# Mutations at an antibody interface with a YCII-related protein

The target was a YCII-related domain-containing protein from *Actinoplanes*.

Target sequence: MYLMISTYRAPLEQVDEARTAHLAFVDELQRAGVLVSAGRQDPPVGGILLLDVESEARAHELLADDPYVRQGLADYAATGWLPTRGVLADWKSPTA

Starting antibody Fv, numbered sequentially along each chain: VH: EVQLVESGGGLIQPGGSLRLSCAASGLTVSNYRMSWVRQAPGKGLEWVSVINLLGNTNYADSVKGRFTISRDNSKNTLYLQMNSLRAEDTAVYYCARLGFTDSSWGQGTLVTVSS VL: DIQMTQSPSSLSASVGDRVTITCQASQDVEILLNWYQQKPGKAPKLLIYDAKKLQTGVPSRFSGSGSGTDFTFTISSLQPEDIATYYCQQLKEPPLTFGQGTRLEIK

Predicted complex (target, then binder):
Amino acid sequence: MYLMISTYRAPLEQVDEARTAHLAFVDELQRAGVLVSAGRQDPPVGGILLLDVESEARAHELLADDPYVRQGLADYAATGWLPTRGVLADWKSPTA
Amino acid sequence: EVQLVESGGGLIQPGGSLRLSCAASGLTVSNYRMSWVRQAPGKGLEWVSVINLLGNTNYADSVKGRFTISRDNSKNTLYLQMNSLRAEDTAVYYCARLGFTDSSWGQGTLVTVSS
Amino acid sequence: DIQMTQSPSSLSASVGDRVTITCQASQDVEILLNWYQQKPGKAPKLLIYDAKKLQTGVPSRFSGSGSGTDFTFTISSLQPEDIATYYCQQLKEPPLTFGQGTRLEIK
């Protein structure tokens, strides 16, 4: 799994103007079965997407089409993660 | 520069089959939601099919069960397999990336279904 | 499926006129609505995304407004090069349906 942490590159008000399109993009990732979880950071300096994909490179490729990335409003950093405890340790892709 | 180049259009009889190809450059087809959109002569745009990042597909009701969208990532190419063709399938077929904030379109390829 | 209905289906106007085209969705699409221009023999070109945002290189005489189910596309001062057919498209969910189009002509 890849923990994709975004950092906003614009004021929150400007980021929020693209949020509807961003959330529609996240819904597509969910329908495709690659999204384990998503949320906004608290405080709201970025977002977090947990993706079930085979590599860090693939995670970045999928997120290149994020409206936040397309409009220069956010950048993603990736951290690989193997859940060993908690509710996500038993997570299975909805499309698998 | 993104280029999408459709090919494989032509004249076919009703009940026939045809495969359209869309060769992409400047864009990796596996990274995007890719669509086919058609336009009958003198008519509006009709969305036909989509393949998403993981290869999941969706179709307009008018083509379900007859058309199949696919891609070959090694050739960076999108396909539309059209079976059981009907006169109402006569159209220019566009390959497109229909993004939330931008779009890329090919020039289209004409499919004519006529006896 | 979400149906998109444009009005009017055709329109004649003079150079310099304000032109207004409407698009109605059968379900709430929020702001996930794009406007395209298509000139004869050419592929469509994206003008407006997210209901109101101009794509790079699109002249400021083009604008869009609305949210939910009712959307408006406006040309503030019609130019000769604006002769085309205009389409709305929803991007809320597949099938990513288009309106039936509005053919715009110069009187």
């Amino acid at each position: 799994m890849y923990l994709m942490i975004s950092t906003y590159r614009a004021p929150l008000e400007q980021v929020d103007e693209a949020r509807t399109a961003h959330l529609a993009f996240v819904d597509e990732l969910q329908r495709a079965g690659v999204l384990v979880s998503a949320g906004r950071q608290d405080p709201p300096v970025g977002g977090i997407l947990l993706l079930d994909v085979e590599s860090e490179a693939r995670a970045h490729e999928l997120l290149a089409d994020d409206p936040y990335v397309r409009q220069g409003l956010a950048d993603y950093a990736a951290t690989g993660w193997l859940p060993t405890r908690g509710v996500l340790a038993d997570w299975k892709s909805p499309t698998a | 520069e993104v280029q999408l180049v459709e090919s494989g259009g032509g004249l076919i009889q009703p009940g026939g089959s045809l495969r359209l190809s869309c060769a992409a450059s400047g864009l990796t087809v596996s990274n995007y939601r890719m669509s086919w959109v058609r336009q009958a002569p003198g008519k509006g745009l009709e969305w036909v099919s989509v393949i998403n990042l993981l290869g999941n597909t969706n179709y307009a009701d008018s083509v379900k069960g007859r058309f199949t969208i696919s891609r070959d990532n090694s050739k960076n190419t999108l396909y539309l397999q059209m079976n059981s063709l009907r006169a109402e399938d006569t159209a220019v077929y566009y390959c497109a990336r229909l993004g939330f904030t931008d779009s890329s379109w090919g020039q289209g390829t004409l499919v004519t279904v006529s006896s | 499926d979400i149906q998109m209905t444009q009005s009017p289906s055709s329109l004649s106007a003079s150079v310099g006129d304000r032109v207004t085209i409407t698009c109605q969705a059968s379900q709430d699409v929020e702001i996930l609505l794009n406007w395209y221009q298509q000139k004869p023999g050419k592929a469509p070109k994206l003008l407006i995304y997210d209901a109101k945002k101009l794509q790079t290189g699109v002249p400021s005489r083009f604008s869009g407004s609305g949210s939910g189910t009712d959307f408006t596309f406006t040309i503030s001062s019609l130019q000769p090069e604006d002769i085309a057919t205009y389409y709305c498209q929803q991007l809320k969910e597949p099938p990513l349906t288009f309106g039936q189009g509005t053919r715009l002509e110069i009187k």

Nothing was tested at the bench, so all structures and effects on binding are computed predictions.

## The CDR-H1 and CDR-H2 contacts

The first variant combined heavy Tyr32Met and Arg33Ile. Tyr32 had rested against target Asp65, while Arg33 formed a salt bridge with target Glu28. The predicted loss was large, and the antibody could no longer be placed reliably. Removing the charge pair was a plausible cause, although neither mutation was tried alone.

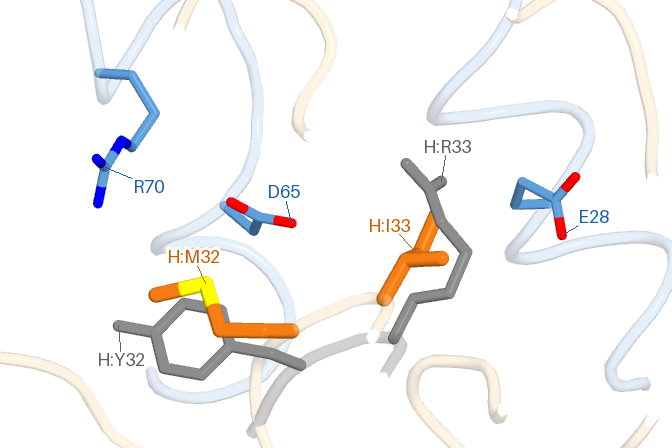
Heavy Tyr32Met and Arg33Ile near target Glu28, Asp65 and Arg70, with old side chains gray, new ones orange and target residues blue. The close-ups each come from a single predicted structure, whose polar contacts are dashed; the description keeps to bonds found in a majority of the models.

Heavy Leu53Ser and Leu54Phe changed neighbouring leucines. Leu53 had touched target Leu62 and hydrogen-bonded through its backbone to target Arg58; Leu54 lay against target Ala32 and Val34. Predicted binding was far weaker, with no dependable pose. Serine may have offered this hydrophobic patch too little, or phenylalanine too much bulk.

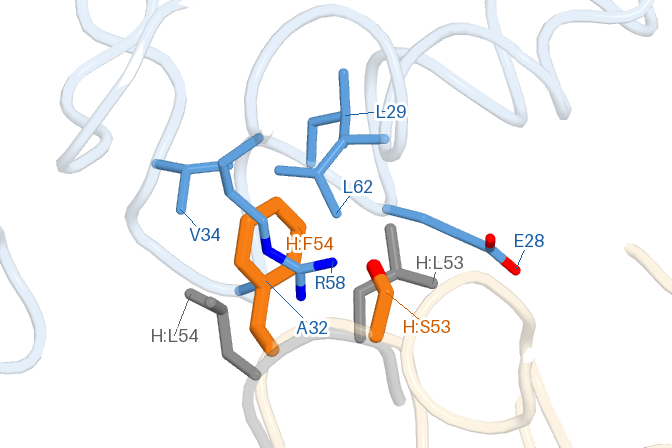
Heavy Leu53Ser and Leu54Phe, overlaid on the earlier pose, near target Ala32, Val34 and Leu62.

Heavy Leu53Phe replaced the same Leu62 contact, alongside light Asp50Ser, where aspartate had grazed target Glu17, Ala21 and Gln71. Predicted binding was essentially unchanged, and the starting sequence remained the working design. The ring reached target Glu28, Leu29, Ala32 and Leu62, but heavy Thr101 left target Gln71, so the changes may have offset each other.

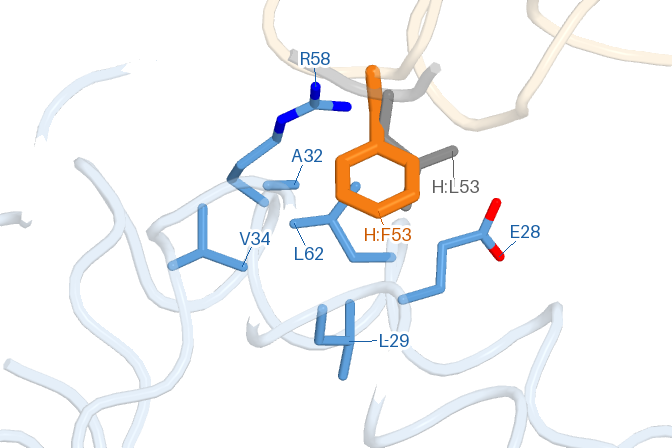
Heavy Leu53Phe near target Glu28, Leu29, Ala32 and Leu62.

Heavy Tyr32Thr and Leu54Thr altered the residues lying against target Asp65 and against Ala32 and Val34, respectively. The pair gave a predicted gain and became the working design. Thr32 hydrogen-bonded to Asp65, and Thr54 to the backbone of Ala32 while still packing there. Small hydroxyl-bearing side chains apparently suited these polar groups, though the credit could not be divided.

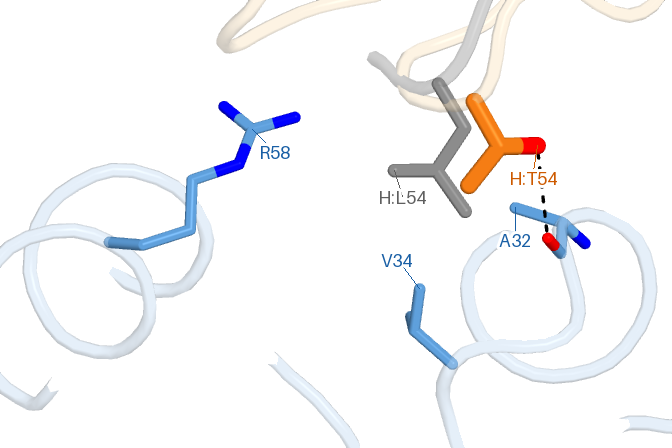
Heavy Leu54Thr near target Ala32, Val34 and Arg58.

## The light-chain edge

Light Glu30Thr shortened a side chain that had leaned on target Thr20. A large predicted loss followed, and the pose became uncertain. That modest contact did not explain so strong an effect.

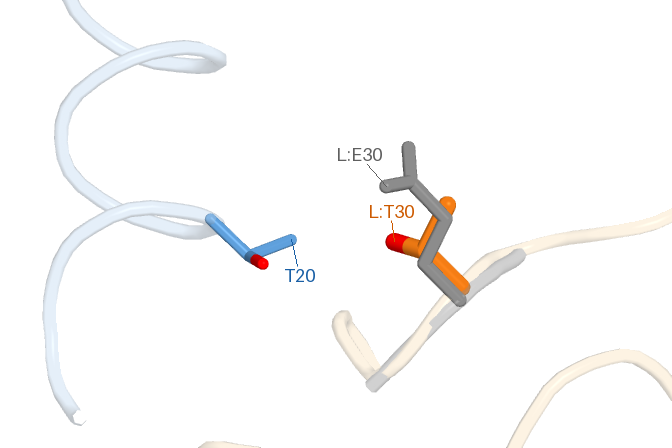
Light Glu30Thr beside target Thr20.

Light Asp50Phe and Pro94Tyr came next. Asp50 had only skimmed target Glu17, Ala21 and Gln71, and Pro94 had no consistent contact. Predicted binding fell sharply, leaving no trustworthy pose. The added rings may have crowded the interface, or removing proline may have reshaped CDR-L3.

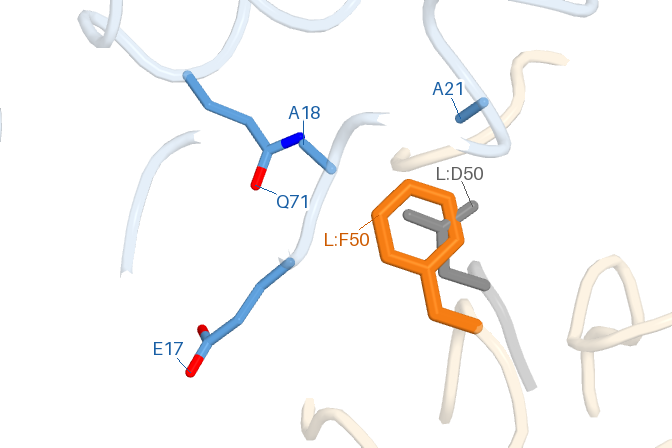
Light Asp50Phe near target Glu17, Ala21 and Gln71.

## Around target Ala32, Arg58 and Thr20

Heavy Leu53Arg replaced a leucine that now packed against target Ala32 and Leu62. The predicted loss was large, and no convincing pose emerged. A positive charge probably fitted poorly on a hydrophobic patch beside target Arg58.

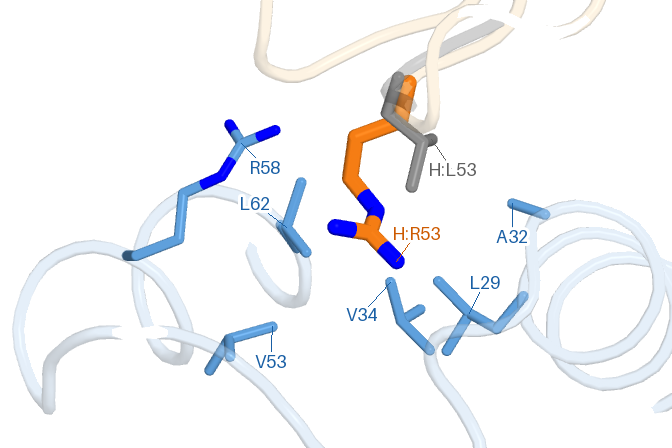
Heavy Leu53Arg, overlaid on the earlier pose, near target Ala32, Arg58 and Leu62.

Heavy Asn31Met changed a residue that hydrogen-bonded to target Arg58 and touched target Glu61. Predicted binding was weaker. Methionine kept the Glu61 contact but lacked the hydrogen bond, suggesting that packing could not substitute for the amide. Heavy Thr54 also lost its bond to target Ala32.

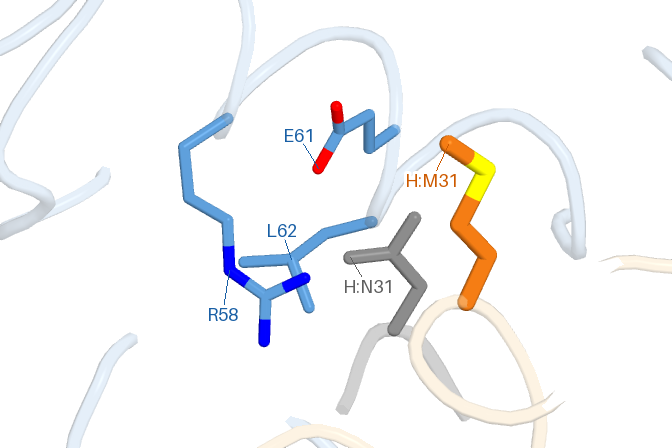
Heavy Asn31Met near target Arg58, Glu61 and Leu62.

Light Ile31Thr altered another side chain resting on target Thr20. It produced a predicted gain and was carried into the working design. Threonine only brushed Thr20, and heavy Asn31 stopped packing against target Glu61. The contacts did not explain the gain, though a small polar residue may have suited this edge.

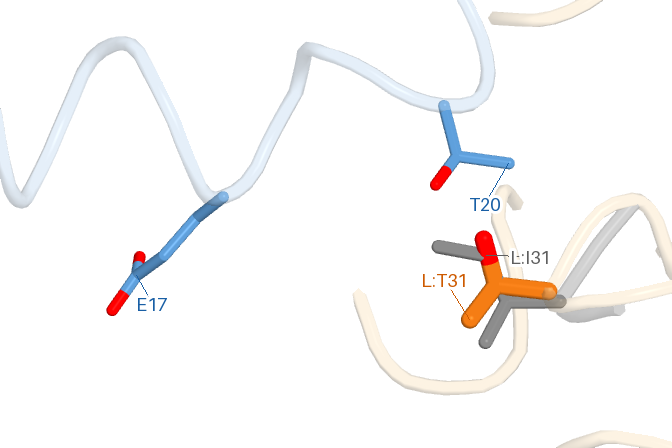
Light Ile31Thr near target Glu17 and Thr20.

Heavy Thr54Ser was paired with light Tyr49Phe. Thr54 had bonded to the backbone of target Ala32, and Tyr49 lay against target Gln71. There was no appreciable predicted change, and the working design stood. Both replacements kept their packing, but Ser54 lacked the hydrogen bond. Heavy Leu53 lost its bond to target Arg58, while heavy Asn31 gained one to target Glu61, perhaps compensating.

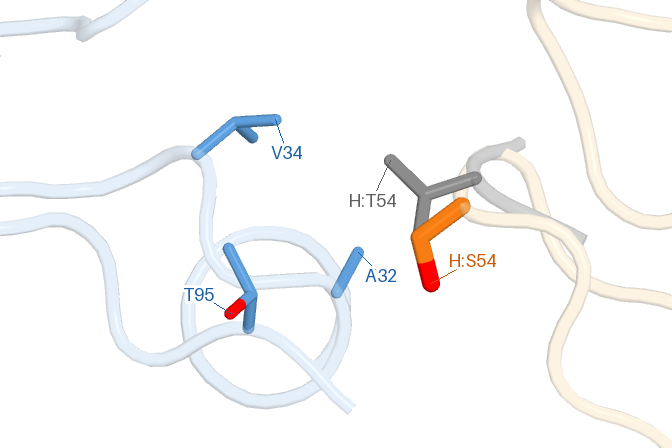
Heavy Thr54Ser near target Ala32 and Val34.

Heavy Asn31Glu replaced the amide bonded to target Arg58 with an acid. Predicted binding was much weaker. Glutamate formed no salt bridge with Arg58 and instead lay against target Glu61, where like charges probably repelled. As with methionine, the original hydrogen bond disappeared.

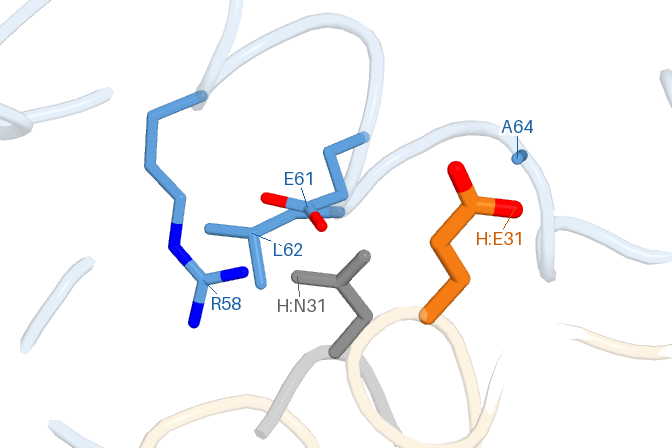
Heavy Asn31Glu near target Arg58 and Glu61.

Heavy Thr54Leu and light Thr31Lys changed the threonines bonded to target Ala32 and grazing target Thr20, respectively. Together they caused a large predicted loss. Leu54 packed against target Ala32, Val34 and Leu62 without the hydrogen bond, and Lys31 pressed on Thr20. Light Lys53 also lost a hydrogen bond to target Gln71. Added packing seemingly failed to replace polar contacts, but neither mutation was isolated.

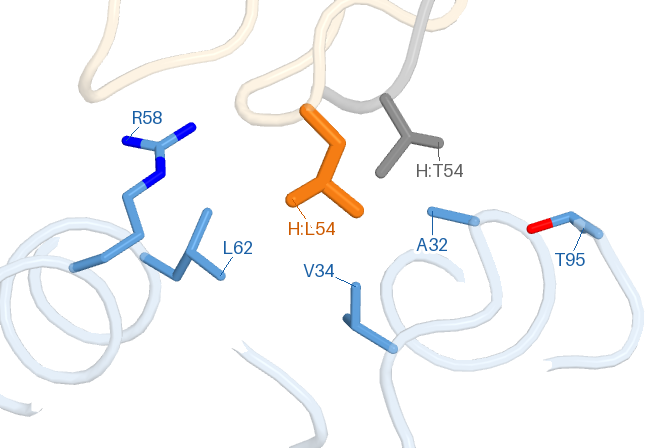
Heavy Thr54Leu near target Ala32, Val34 and Leu62.

Heavy Ser30Arg enlarged a residue whose backbone bonded to target Arg58. The result was a predicted loss. Arginine preserved that bond and formed salt bridges with target Glu54 and Glu61, but it also lay against Arg58. Repulsion there may have outweighed the new pairings.

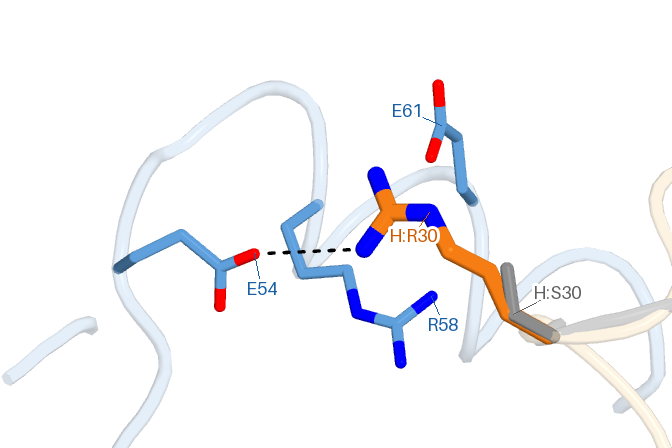
Heavy Ser30Arg near target Glu54, Arg58 and Glu61.

Heavy Asn52Asp accompanied heavy Leu53Ile. Asn52 had scarcely reached target Ala32, whereas Leu53 by now touched target Leu29, Ala32, Val34 and Leu62. Predicted binding was stronger, and both mutations entered the working design. Asp52 remained marginal, while Ile53 kept Ala32, Leu62 and the backbone bond to target Arg58. No new contact accounted for the gain; either mutation might have steadied the loop.

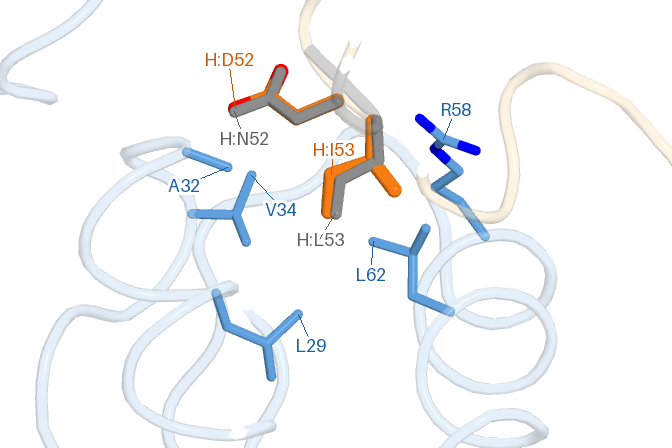
Heavy Asn52Asp and Leu53Ile near target Ala32, Arg58 and Leu62.

## The charged contacts and their neighbours

Heavy Arg97Gly removed a CDR-H3 side chain that formed a salt bridge with target Asp65, close to target Arg70. Predicted binding dropped steeply. Glycine made no lasting contact, heavy Thr32 lost its bond to Asp65, and heavy Ser30 and Asn31 lost theirs to target Arg58. The salt bridge therefore seemed to hold neighbouring CDR-H1 in position.

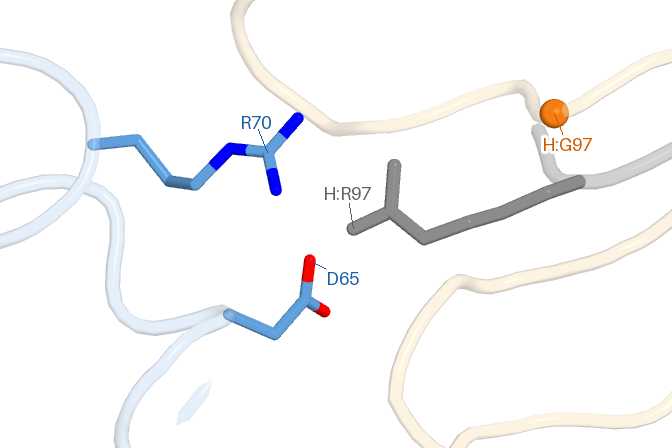
Heavy Arg97Gly near target Asp65 and Arg70.

Heavy Asp52Glu was combined with light Lys53Arg. Asp52 had brushed target Ala32, and Lys53 bonded to target Gln71 and the backbone of target Glu17. This variant showed a large predicted loss. Arg53 gained a salt bridge with Glu17 but released Gln71, while the longer Glu52 approached target Glu28. That repulsion may have contributed, as may the loss of the heavy Ser30 and Asn31 bonds to target Arg58.

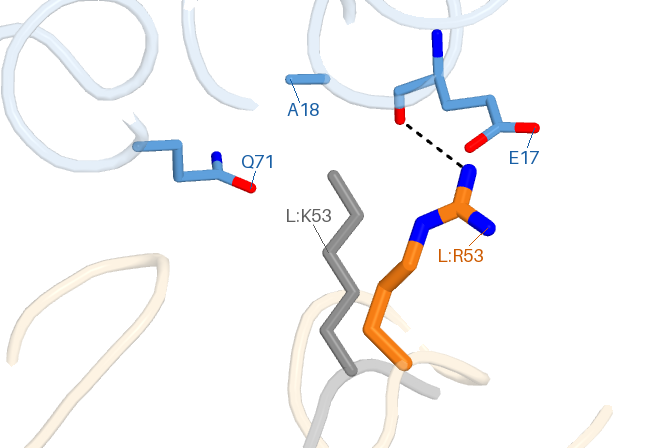
Light Lys53Arg near target Glu17 and Gln71.

Heavy Ser30Arg and Thr54Leu were then tried together, replacing residues bonded to target Arg58 and Ala32, respectively. Predicted binding weakened, and the working design was kept. Arg30 paired with target Glu54 but again crowded Arg58, this time without the backbone bond. Leu54 traded its predecessor's hydrogen bond for wider packing on target Ala32, Gly33, Val34 and Thr95. The earlier loss with Ser30Arg alone suggested that arginine bore at least some responsibility.

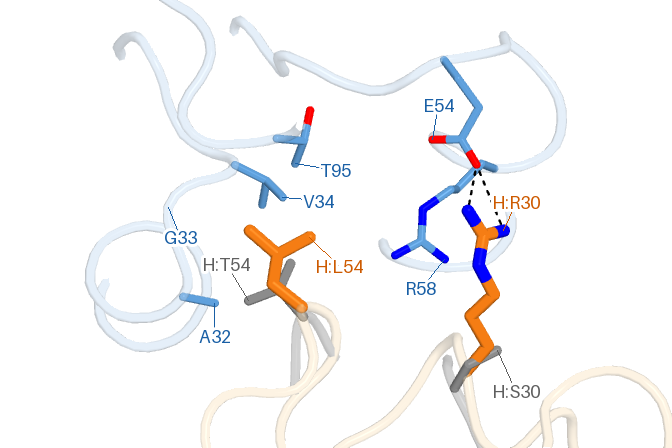
Heavy Ser30Arg and Thr54Leu near target Ala32, Val34, Glu54 and Arg58.

## What the target wants from a binder

The best design carried heavy Tyr32Thr, Asn52Asp, Leu53Ile and Leu54Thr, together with light Ile31Thr. Its interface was modelled with confidence, and its predicted binding was far stronger than at the start.

Final sequence: VH: EVQLVESGGGLIQPGGSLRLSCAASGLTVSNTRMSWVRQAPGKGLEWVSVIDITGNTNYADSVKGRFTISRDNSKNTLYLQMNSLRAEDTAVYYCARLGFTDSSWGQGTLVTVSS VL: DIQMTQSPSSLSASVGDRVTITCQASQDVETLLNWYQQKPGKAPKLLIYDAKKLQTGVPSRFSGSGSGTDFTFTISSLQPEDIATYYCQQLKEPPLTFGQGTRLEIK

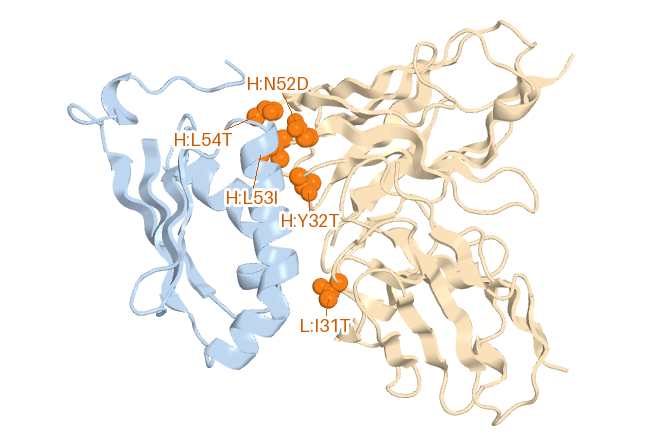
The final complex, with the target pale blue, the binder pale orange and side chains differing from the start as orange spheres.

The predictions favored complementary charges, with heavy Arg97 facing target Asp65 and probably heavy Arg33 facing target Glu28. Heavy Asp102 paired with target Arg70, heavy Phe100 covered target Ala24, Phe25, Glu28 and Pro67, and light Leu32 lay on target Thr20, Ala21 and Ala24, although these binder positions were never varied.

Around target Ala32 and Leu62, the predictions favored a hydrophobic side chain at heavy 53, flanked by short polar ones at 52 and 54. Near target Arg58 and Asp65, they favored neutral hydrogen-bonding residues: heavy Ser30, Asn31 and Thr32. On the light chain, they favored Glu30 and Thr31 beside target Thr20, with Lys53 retained between target Glu17 and Gln71.

The changes to avoid, on these predictions, were arginine near target Arg58, an acid beside target Glu61 and, less certainly, a long acid near target Glu28 or added bulk at the light-chain edge. Extra packing or a new salt bridge did not reliably bring a predicted gain.